Substitutions in a minibinder against a gamma-butyrobetaine hydroxylase-like domain

The target was the gamma-butyrobetaine hydroxylase-like N-terminal domain-containing protein from a Planctomycetaceae bacterium.

Target sequence: MPTVEPTQLTRLDDGALRIAWSNGEVRKYTVQELRSRCPCATCRQEAVASDAEMFPVLSVGGQEKLQIVRMTPMGNYAYAIEFSDGHNTGIYSLTLLVSLGEPDQ

Starting binder sequence: NNYSSVLEMQAAFFSMLEKNEEIRRNVSMETRLDVVSRGMDLAVKKRLSLKKIYKKMVKFYRKEISKKDVKKIVDILREVMQ

A model of the two together, with the target as the first chain:
Amino acid sequence: MPTVEPTQLTRLDDGALRIAWSNGEVRKYTVQELRSRCPCATCRQEAVASDAEMFPVLSVGGQEKLQIVRMTPMGNYAYAIEFSDGHNTGIYSLTLLVSLGEPDQ
Amino acid sequence: NNYSSVLEMQAAFFSMLEKNEEIRRNVSMETRLDVVSRGMDLAVKKRLSLKKIYKKMVKFYRKEISKKDVKKIVDILREVMQ
């Protein structure tokens, strides 16, 4: 069964991630979106705990403070992402990445 | 430093799960990815003992992973953490 695969990953000057997909789609992902949508257990637990409060996971100051430090492929199924705030346990499946971000031309 | 080591450990952990035919056959790819992320979080961020990690994983994956396969997964995690 054919699946959508990344053909190119680029980290843009503003820190955003750009992925070209095998179906011809190109999507742009802000670091803030990726960090706020981190699928790891800690981030899921923090999201539940903060439902009655402000949105505590992300800084309000914009994406320039938070950066992707490193990405590591996990087979051909996912990418592990390390952020400049030290968070490094999130593993983003290709299915998740296809569902995130915005079209970039 | 510590950040690059965790990502490398995650990649190694996932690679070792992929090499185990029984785990690959019995545990879906999506669940294997979740196991790697959760295992590293419990071991590195929460600093739980492997015994506690085993207990939590048995509960978390009760409907997806047999106790026998959870034991194999935790044994693999032990190898990664050495």
């Amino acid at each position: 069964m054919p699946t959508v695969e990344p053909t190119q990953l680029t980290r843009l000057d503003d820190g955003a991630l750009r992925i070209a997909w095998s179906n011809g789609e190109v999507r742009k992902y802000t670091v803030q979106e990726l960090r706020s949508r981190c699928p790891c257990a800690t981030c899921r637990q923090e999201a539940v705990a903060s439902d009655a409060e402000m949105f505590p996971v992300l800084s309000v100051g914009g994406q320039e403070k938070l950066q992707i430090v490193r990405m590591t492929p996990m087979g051909n199924y996912a990418y592990a992402i390390e952020f400049s705030d030290g968070h490094n346990t999130g593993i983003y499946s290709l299915t998740l990445l296809v569902s995130l971000g915005e079209p970039d031309q | 430093n510590n950040y690059s080591s965790v990502l490398e450990m995650q990649a190694a952990f996932f690679s070792m799960l992929e090499k185990n035919e029984e785990i690959r056959r019995n545990v879906s790819m999506e669940t294997r990815l979740d196991v790697v992320s959760r295992g590293m979080d419990l071991a590195v961020k929460k600093r739980l003992s492997l015994k506690k990690i085993y207990k939590k994983m048995v509960k978390f994956y009760r409907k997806e992973i047999s106790k026998k396969d959870v034991k194999k997964i935790v044994d693999i995690l032990r190898e990664v953490m050495q």

All structures and binding effects described here were predicted by computation, not measured.

Step 1. L33I in the binder, compared with the starting design, produced looser predicted binding. Leu33, in the binder's third helix, had rested against Ala78 on a target strand, and with isoleucine the complex could not be modelled confidently. Isoleucine branches closer to the backbone, which may have suited this spot less well.

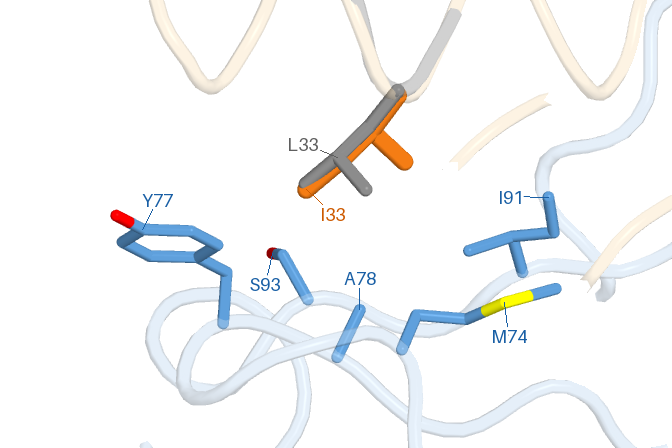
L33I near target Tyr77, Ala78 and Ile91, with the old side chain in gray, the new one in orange and target residues in blue. Dashes in these pictures mark polar contacts in a single prediction; the text goes by what most predictions agree on, which may be fewer bonds.

Step 2. L7N pushed predicted binding upward. Leu7, in the binder's first helix, had lain across target Arg70, Thr72, Ala80, Glu82 and Asn88. Asparagine kept only Arg70 and Ala80 but hydrogen-bonded to the Ala80 backbone, while binder Ser5 gained contact with Arg70. An amide able to pair with exposed backbone seemed worth more here than broad nonpolar contact. L7N was carried forward.

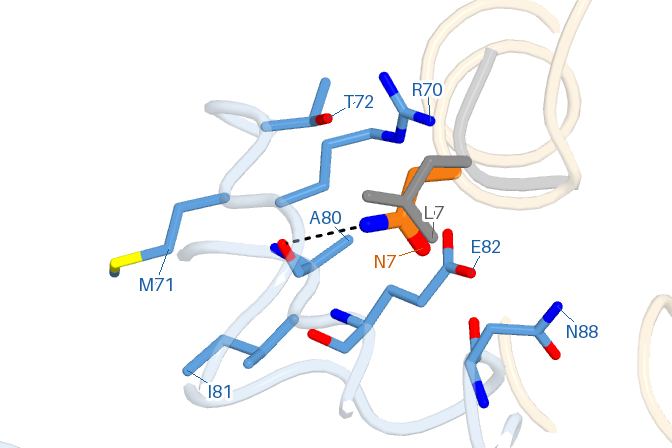
L7N with target Arg70, Thr72, Ala80, Glu82 and Asn88.

Step 3. Against the running best, the L33F variant lost on predicted affinity. The ring reached beyond target Ala78 to Tyr77, Ile91 and Ser93, and binder Gln10 gained a hydrogen bond to the target's Asn88 backbone. However, binder Asn7 lost touch with target Arg70, as did binder Ser37 with target Ile91. The extra bulk may have shifted the binder at its neighbors' expense.

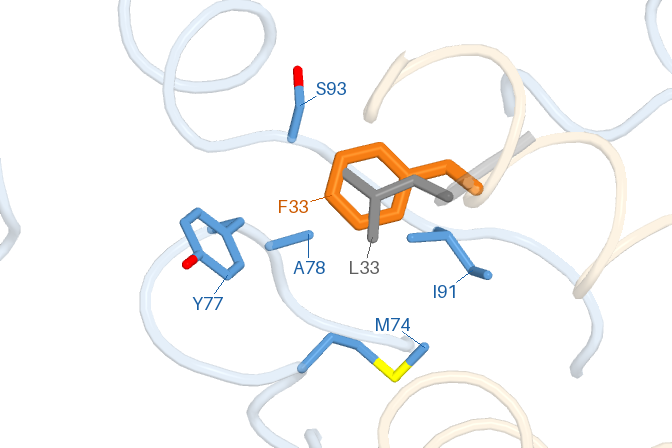
L33F with target Tyr77, Ala78, Ile91 and Ser93.

Step 4. D34T, when compared with the running best, produced much looser predicted binding. Asp34, in the binder's third helix, had formed a salt bridge with Arg44 on a target helix. Neutral threonine could not replace that charge pairing, which probably explained why no reliable binding arrangement emerged.

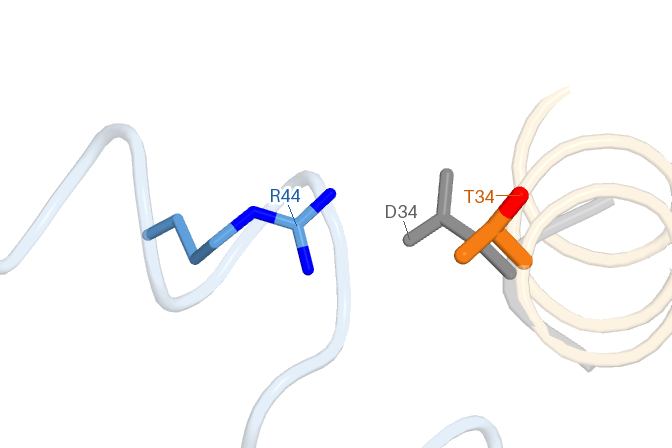
D34T with target Arg44.

Step 5. M29R pushed predicted binding sharply downward. Met29, also in the binder's third helix, had leaned on target Tyr77, and the arginine variant's placement was uncertain. The tyrosine ring apparently favored a flexible nonpolar neighbor over a charged one.

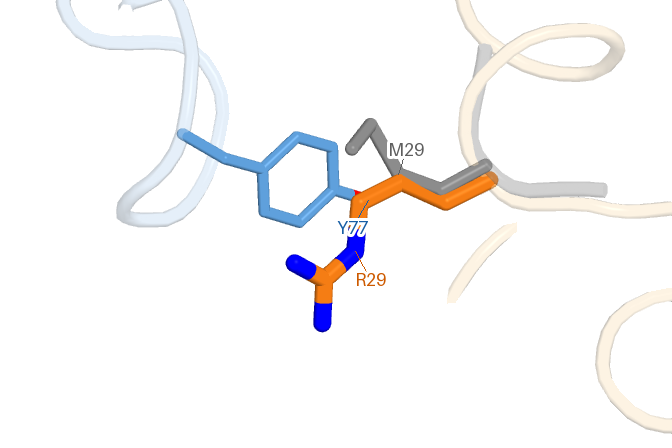
M29R with target Tyr77.

Step 6. Against the running best, the D41K variant lost heavily on predicted affinity. Asp41, farther along the binder's third helix, had hydrogen-bonded to target Thr42 and touched Thr89. Lysine gave no trustworthy model of the complex. It reversed the charge and could not accept hydrogen bonds, either of which might have mattered beside these threonines.

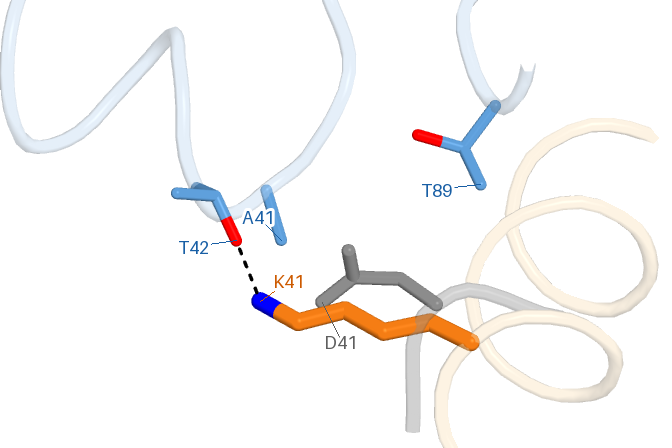
D41K with target Ala41, Thr42 and Thr89.

Step 7. Q10W produced far looser predicted binding than the running best. Gln10, in the binder's first helix, had fitted among target Met74, Thr89 and Ile91. The tryptophan variant could not be placed with confidence, suggesting that its large, rigid ring system did not fit that space.

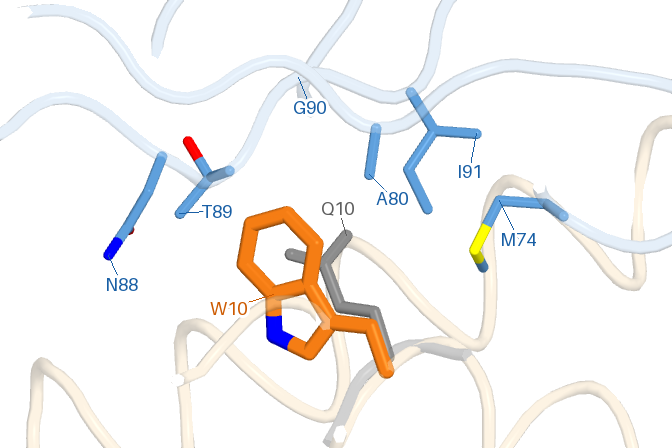
Q10W with target Met74, Thr89 and Ile91.

Step 8. D41E moved predicted binding upward. Like aspartate, glutamate hydrogen-bonded to target Thr42 and touched Thr89, but it added hydrogen bonds to the Thr42 backbone and to Thr89. Binder Arg38 lost contact with target Ala41. The extra methylene seemed to let the carboxylate bridge the target's helix and the loop carrying Thr89. D41E joined L7N in the running best.

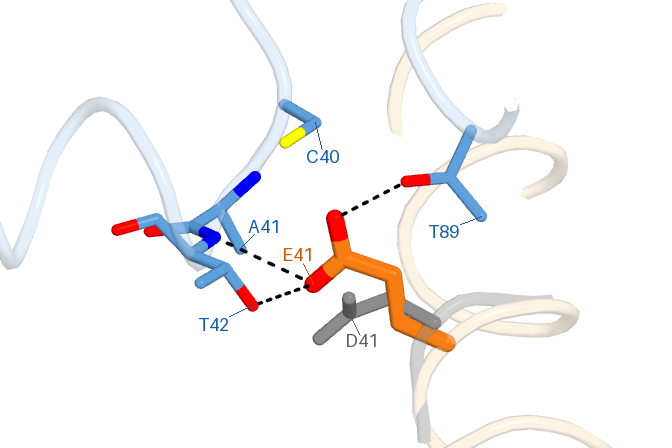
D41E with target Cys40, Thr42 and Thr89.

Step 9. Against the new running best, the L33I variant lost on predicted affinity. In this background, binder Leu33 touched both Ala78 and Ile91 of the target, whereas isoleucine reached only Ile91. With the two side chains equal in size, the result pointed to leucine's shape as the useful feature.

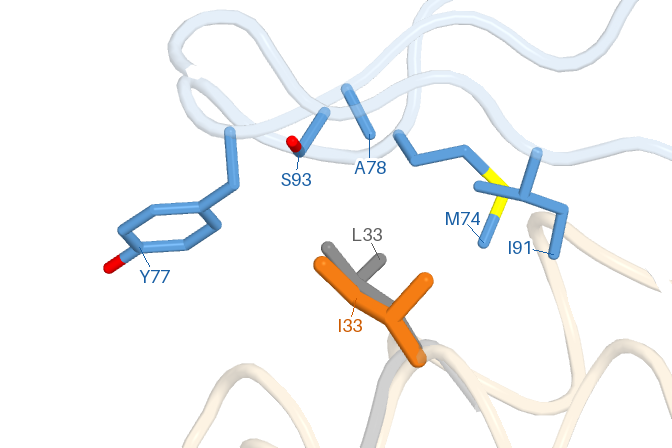
L33I with target Ala78 and Ile91.

Step 10. F14Y, compared with the running best, produced much looser predicted binding. Phe14, in the binder's first helix, had nestled against target Met74 and Tyr77, and tyrosine left the binding mode unresolved. The added hydroxyl may have been crowded, or buried without a hydrogen-bond partner.

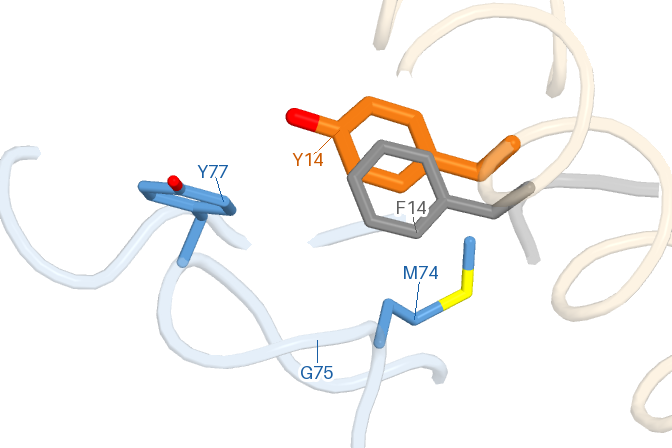
F14Y with target Met74, Gly75 and Tyr77.

Step 11. E41H drove predicted binding steeply downward. Histidine touched target Thr42 but made none of glutamate's hydrogen bonds to Thr42 and Thr89. Binder Asn7, which in the running best now bonded to the backbone of target Glu82 and Asn88, switched back to Ala80, and binder Gln10 lost a bond to the target's Thr89 backbone. The carboxylate thus seemed to help position the first helix too.

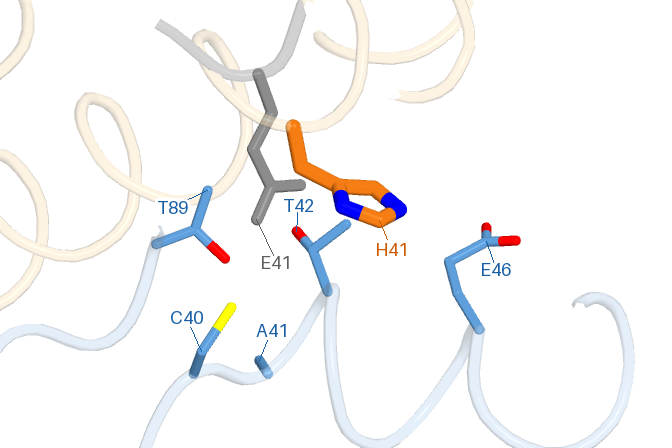
E41H with target Cys40, Thr42 and Thr89.

Step 12. Against the running best, the R38E variant roughly tied on predicted affinity. Arg38, in the binder's third helix, had sat near the like-charged target Arg44. Glutamate removed that possible repulsion but formed no salt bridge and only grazed target Ala41, so charge here appeared to matter little. Arg38 was retained.

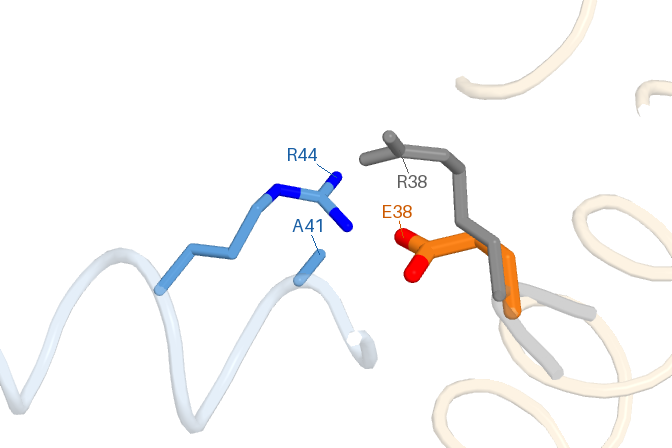
R38E with target Ala41 and Arg44.

Step 13. N7L, a return to the starting residue, produced looser predicted binding than the running best. Leucine again spread over target Arg70, Thr72, Ala80, Glu82 and Asn88, but could not make asparagine's bonds to the Glu82 and Asn88 backbone. Binder Ser5 also lost target Arg70, and binder Gln10 lost its bond to the target's Thr89 backbone. As in step 2, polar pairing seemed to outweigh coverage.

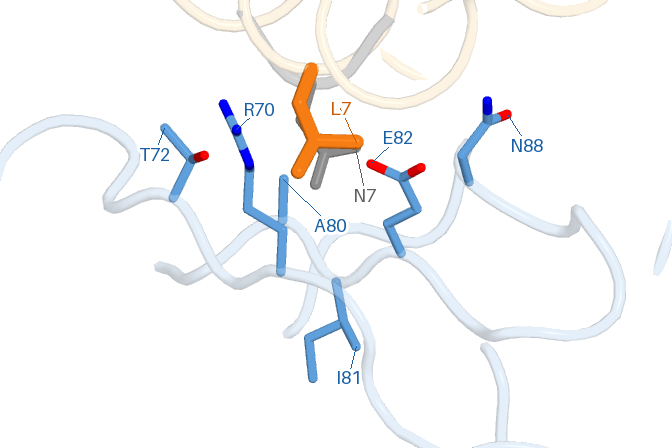
N7L with target Arg70, Ala80, Glu82 and Asn88.

Step 14. L33W sent predicted binding a long way downward. Where binder Leu33 had fitted against target Ala78 and Ile91, tryptophan yielded no dependable complex. Taken with the phenylalanine result, this suggested limited room for aromatic rings.

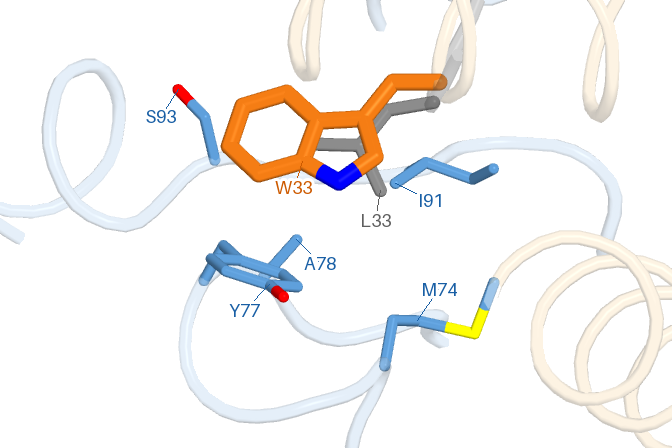
L33W with target Tyr77, Ala78 and Ile91.

Step 15. Against the running best, the Q10M variant won on predicted affinity. Binder Gln10 had touched target Met74 and Ile91 and hydrogen-bonded to the Thr89 backbone. Methionine gave up that bond but lay against all of these residues, while binder Lys45 lost contact with target Thr89. A slender nonpolar chain probably matched the largely hydrophobic patch better than an amide, without tryptophan's bulk. Q10M was carried forward with L7N and D41E.

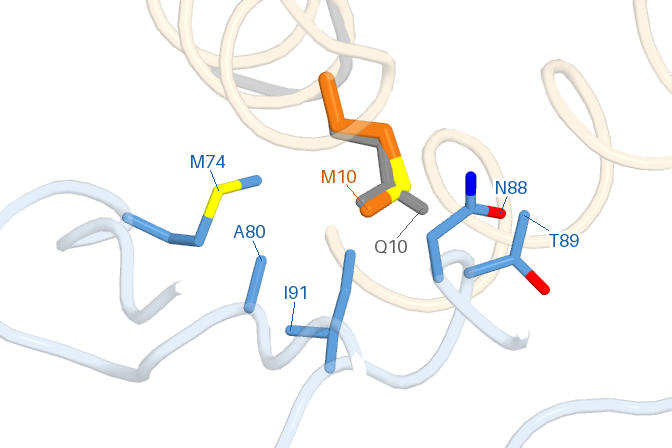
Q10M with target Met74, Thr89 and Ile91.

Step 16. E18L, when compared with the running best, produced looser predicted binding. Glu18, in the binder's first helix, had only brushed target Tyr77, and leucine did the same. The contacts did not explain the loss.

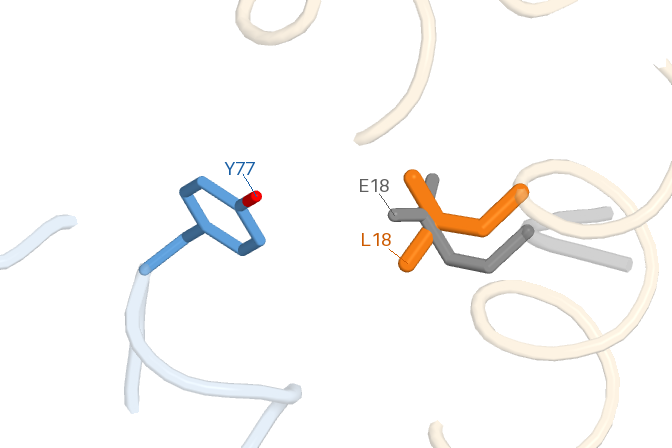
E18L with target Tyr77.

Step 17. E41K pushed predicted binding downward. In the running best, binder Glu41 touched target Cys40 and Thr89 and hydrogen-bonded to Thr42 and Thr89. Lysine kept a bond to Thr42 but lost Cys40 and Thr89. A long side chain was apparently not enough without the carboxylate.

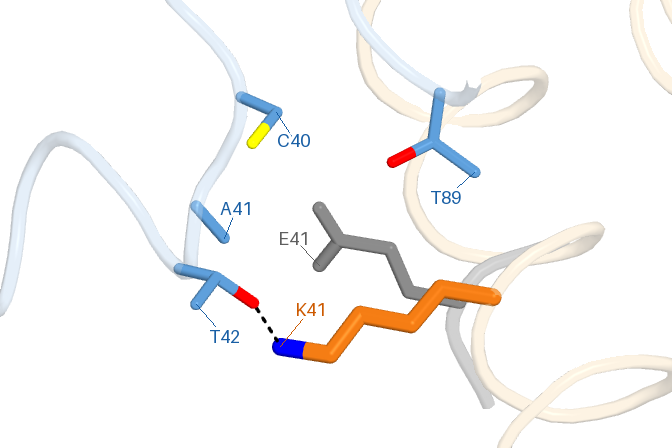
E41K with target Cys40, Thr42 and Thr89.

Step 18. Against the running best, the E41Y variant lost by a wide margin on predicted affinity. Tyrosine leaned on target Thr42, with none of glutamate's hydrogen bonds and no contact with Cys40 or Thr89. Binder Arg38 regained contact with target Ala41, but this did not compensate. As with histidine, a ring seemed unable to bridge the threonines.

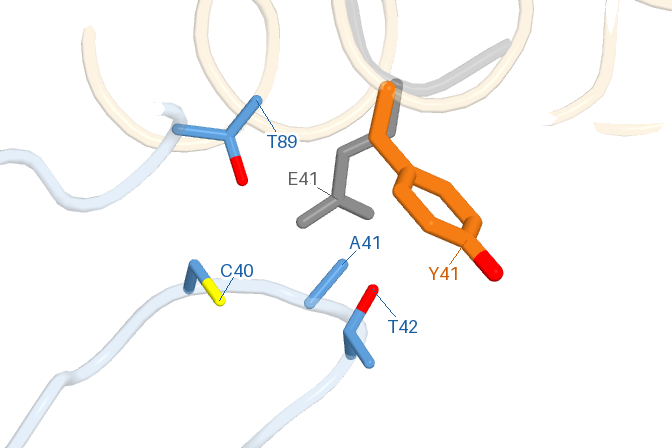
E41Y with target Cys40, Ala41, Thr42 and Thr89.

Step 19. S37A produced looser predicted binding than the running best. Ser37, in the binder's third helix, had touched target Ile91 and hydrogen-bonded to the Thr89 backbone. Alanine kept the Ile91 contact but lacked the hydroxyl, so the missing bond was the likely cost.

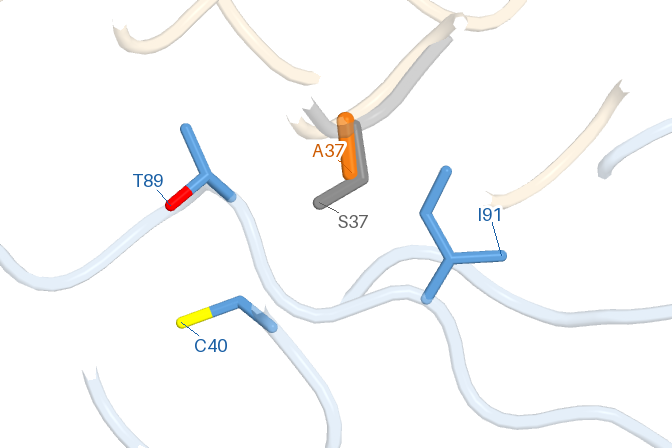
S37A with target Thr89 and Ile91.

The best design overall came from step 15 and carried L7N + Q10M + D41E. Its interface was modelled with confidence, and it was predicted to bind far better than the starting design.

Final binder sequence: NNYSSVNEMMAAFFSMLEKNEEIRRNVSMETRLDVVSRGMELAVKKRLSLKKIYKKMVKFYRKEISKKDVKKIVDILREVMQ

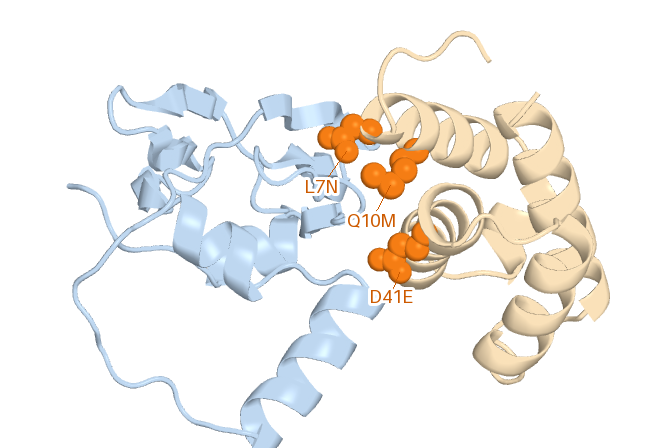
The whole final complex, with the target in pale blue, the binder in pale orange and the side chains changed by L7N + Q10M + D41E as orange spheres.

The predictions favored a binder whose first and third helices covered the target's nonpolar strand surface at Met74, Tyr77, Ala78 and Ile91 with closely fitting side chains. On the binder, that meant flexible methionine at positions 10 and 29, a plain phenylalanine ring at 14 and leucine at 33. Binder Val36 also touched target Ile91, and binder Ser5 and Val6 met target Arg70 and Asn88 respectively, though these positions were not varied.

Around that patch, the predictions favored specific polar partners. Binder Asn7 offered an amide to the target backbone at Glu82 and Asn88, and binder Ser37 a hydroxyl to the backbone at Thr89. Binder Asp34 supplied a negative charge for target Arg44, and binder Glu41 a carboxylate long enough to reach both Thr42 and Thr89 of the target.

The changes to avoid on the binder, by these predictions, were tryptophan at 10, a ring hydroxyl at 14, arginine at 29, and aromatic rings or isoleucine at 33. Leucine was disfavored at 7 and 18, as were removing the acid at 34 or the hydroxyl at 37 and placing lysine or a ring at 41. Reversing the charge at 38 made little difference. Overall, the models preferred matched shape and well-placed hydrogen bonds to added bulk.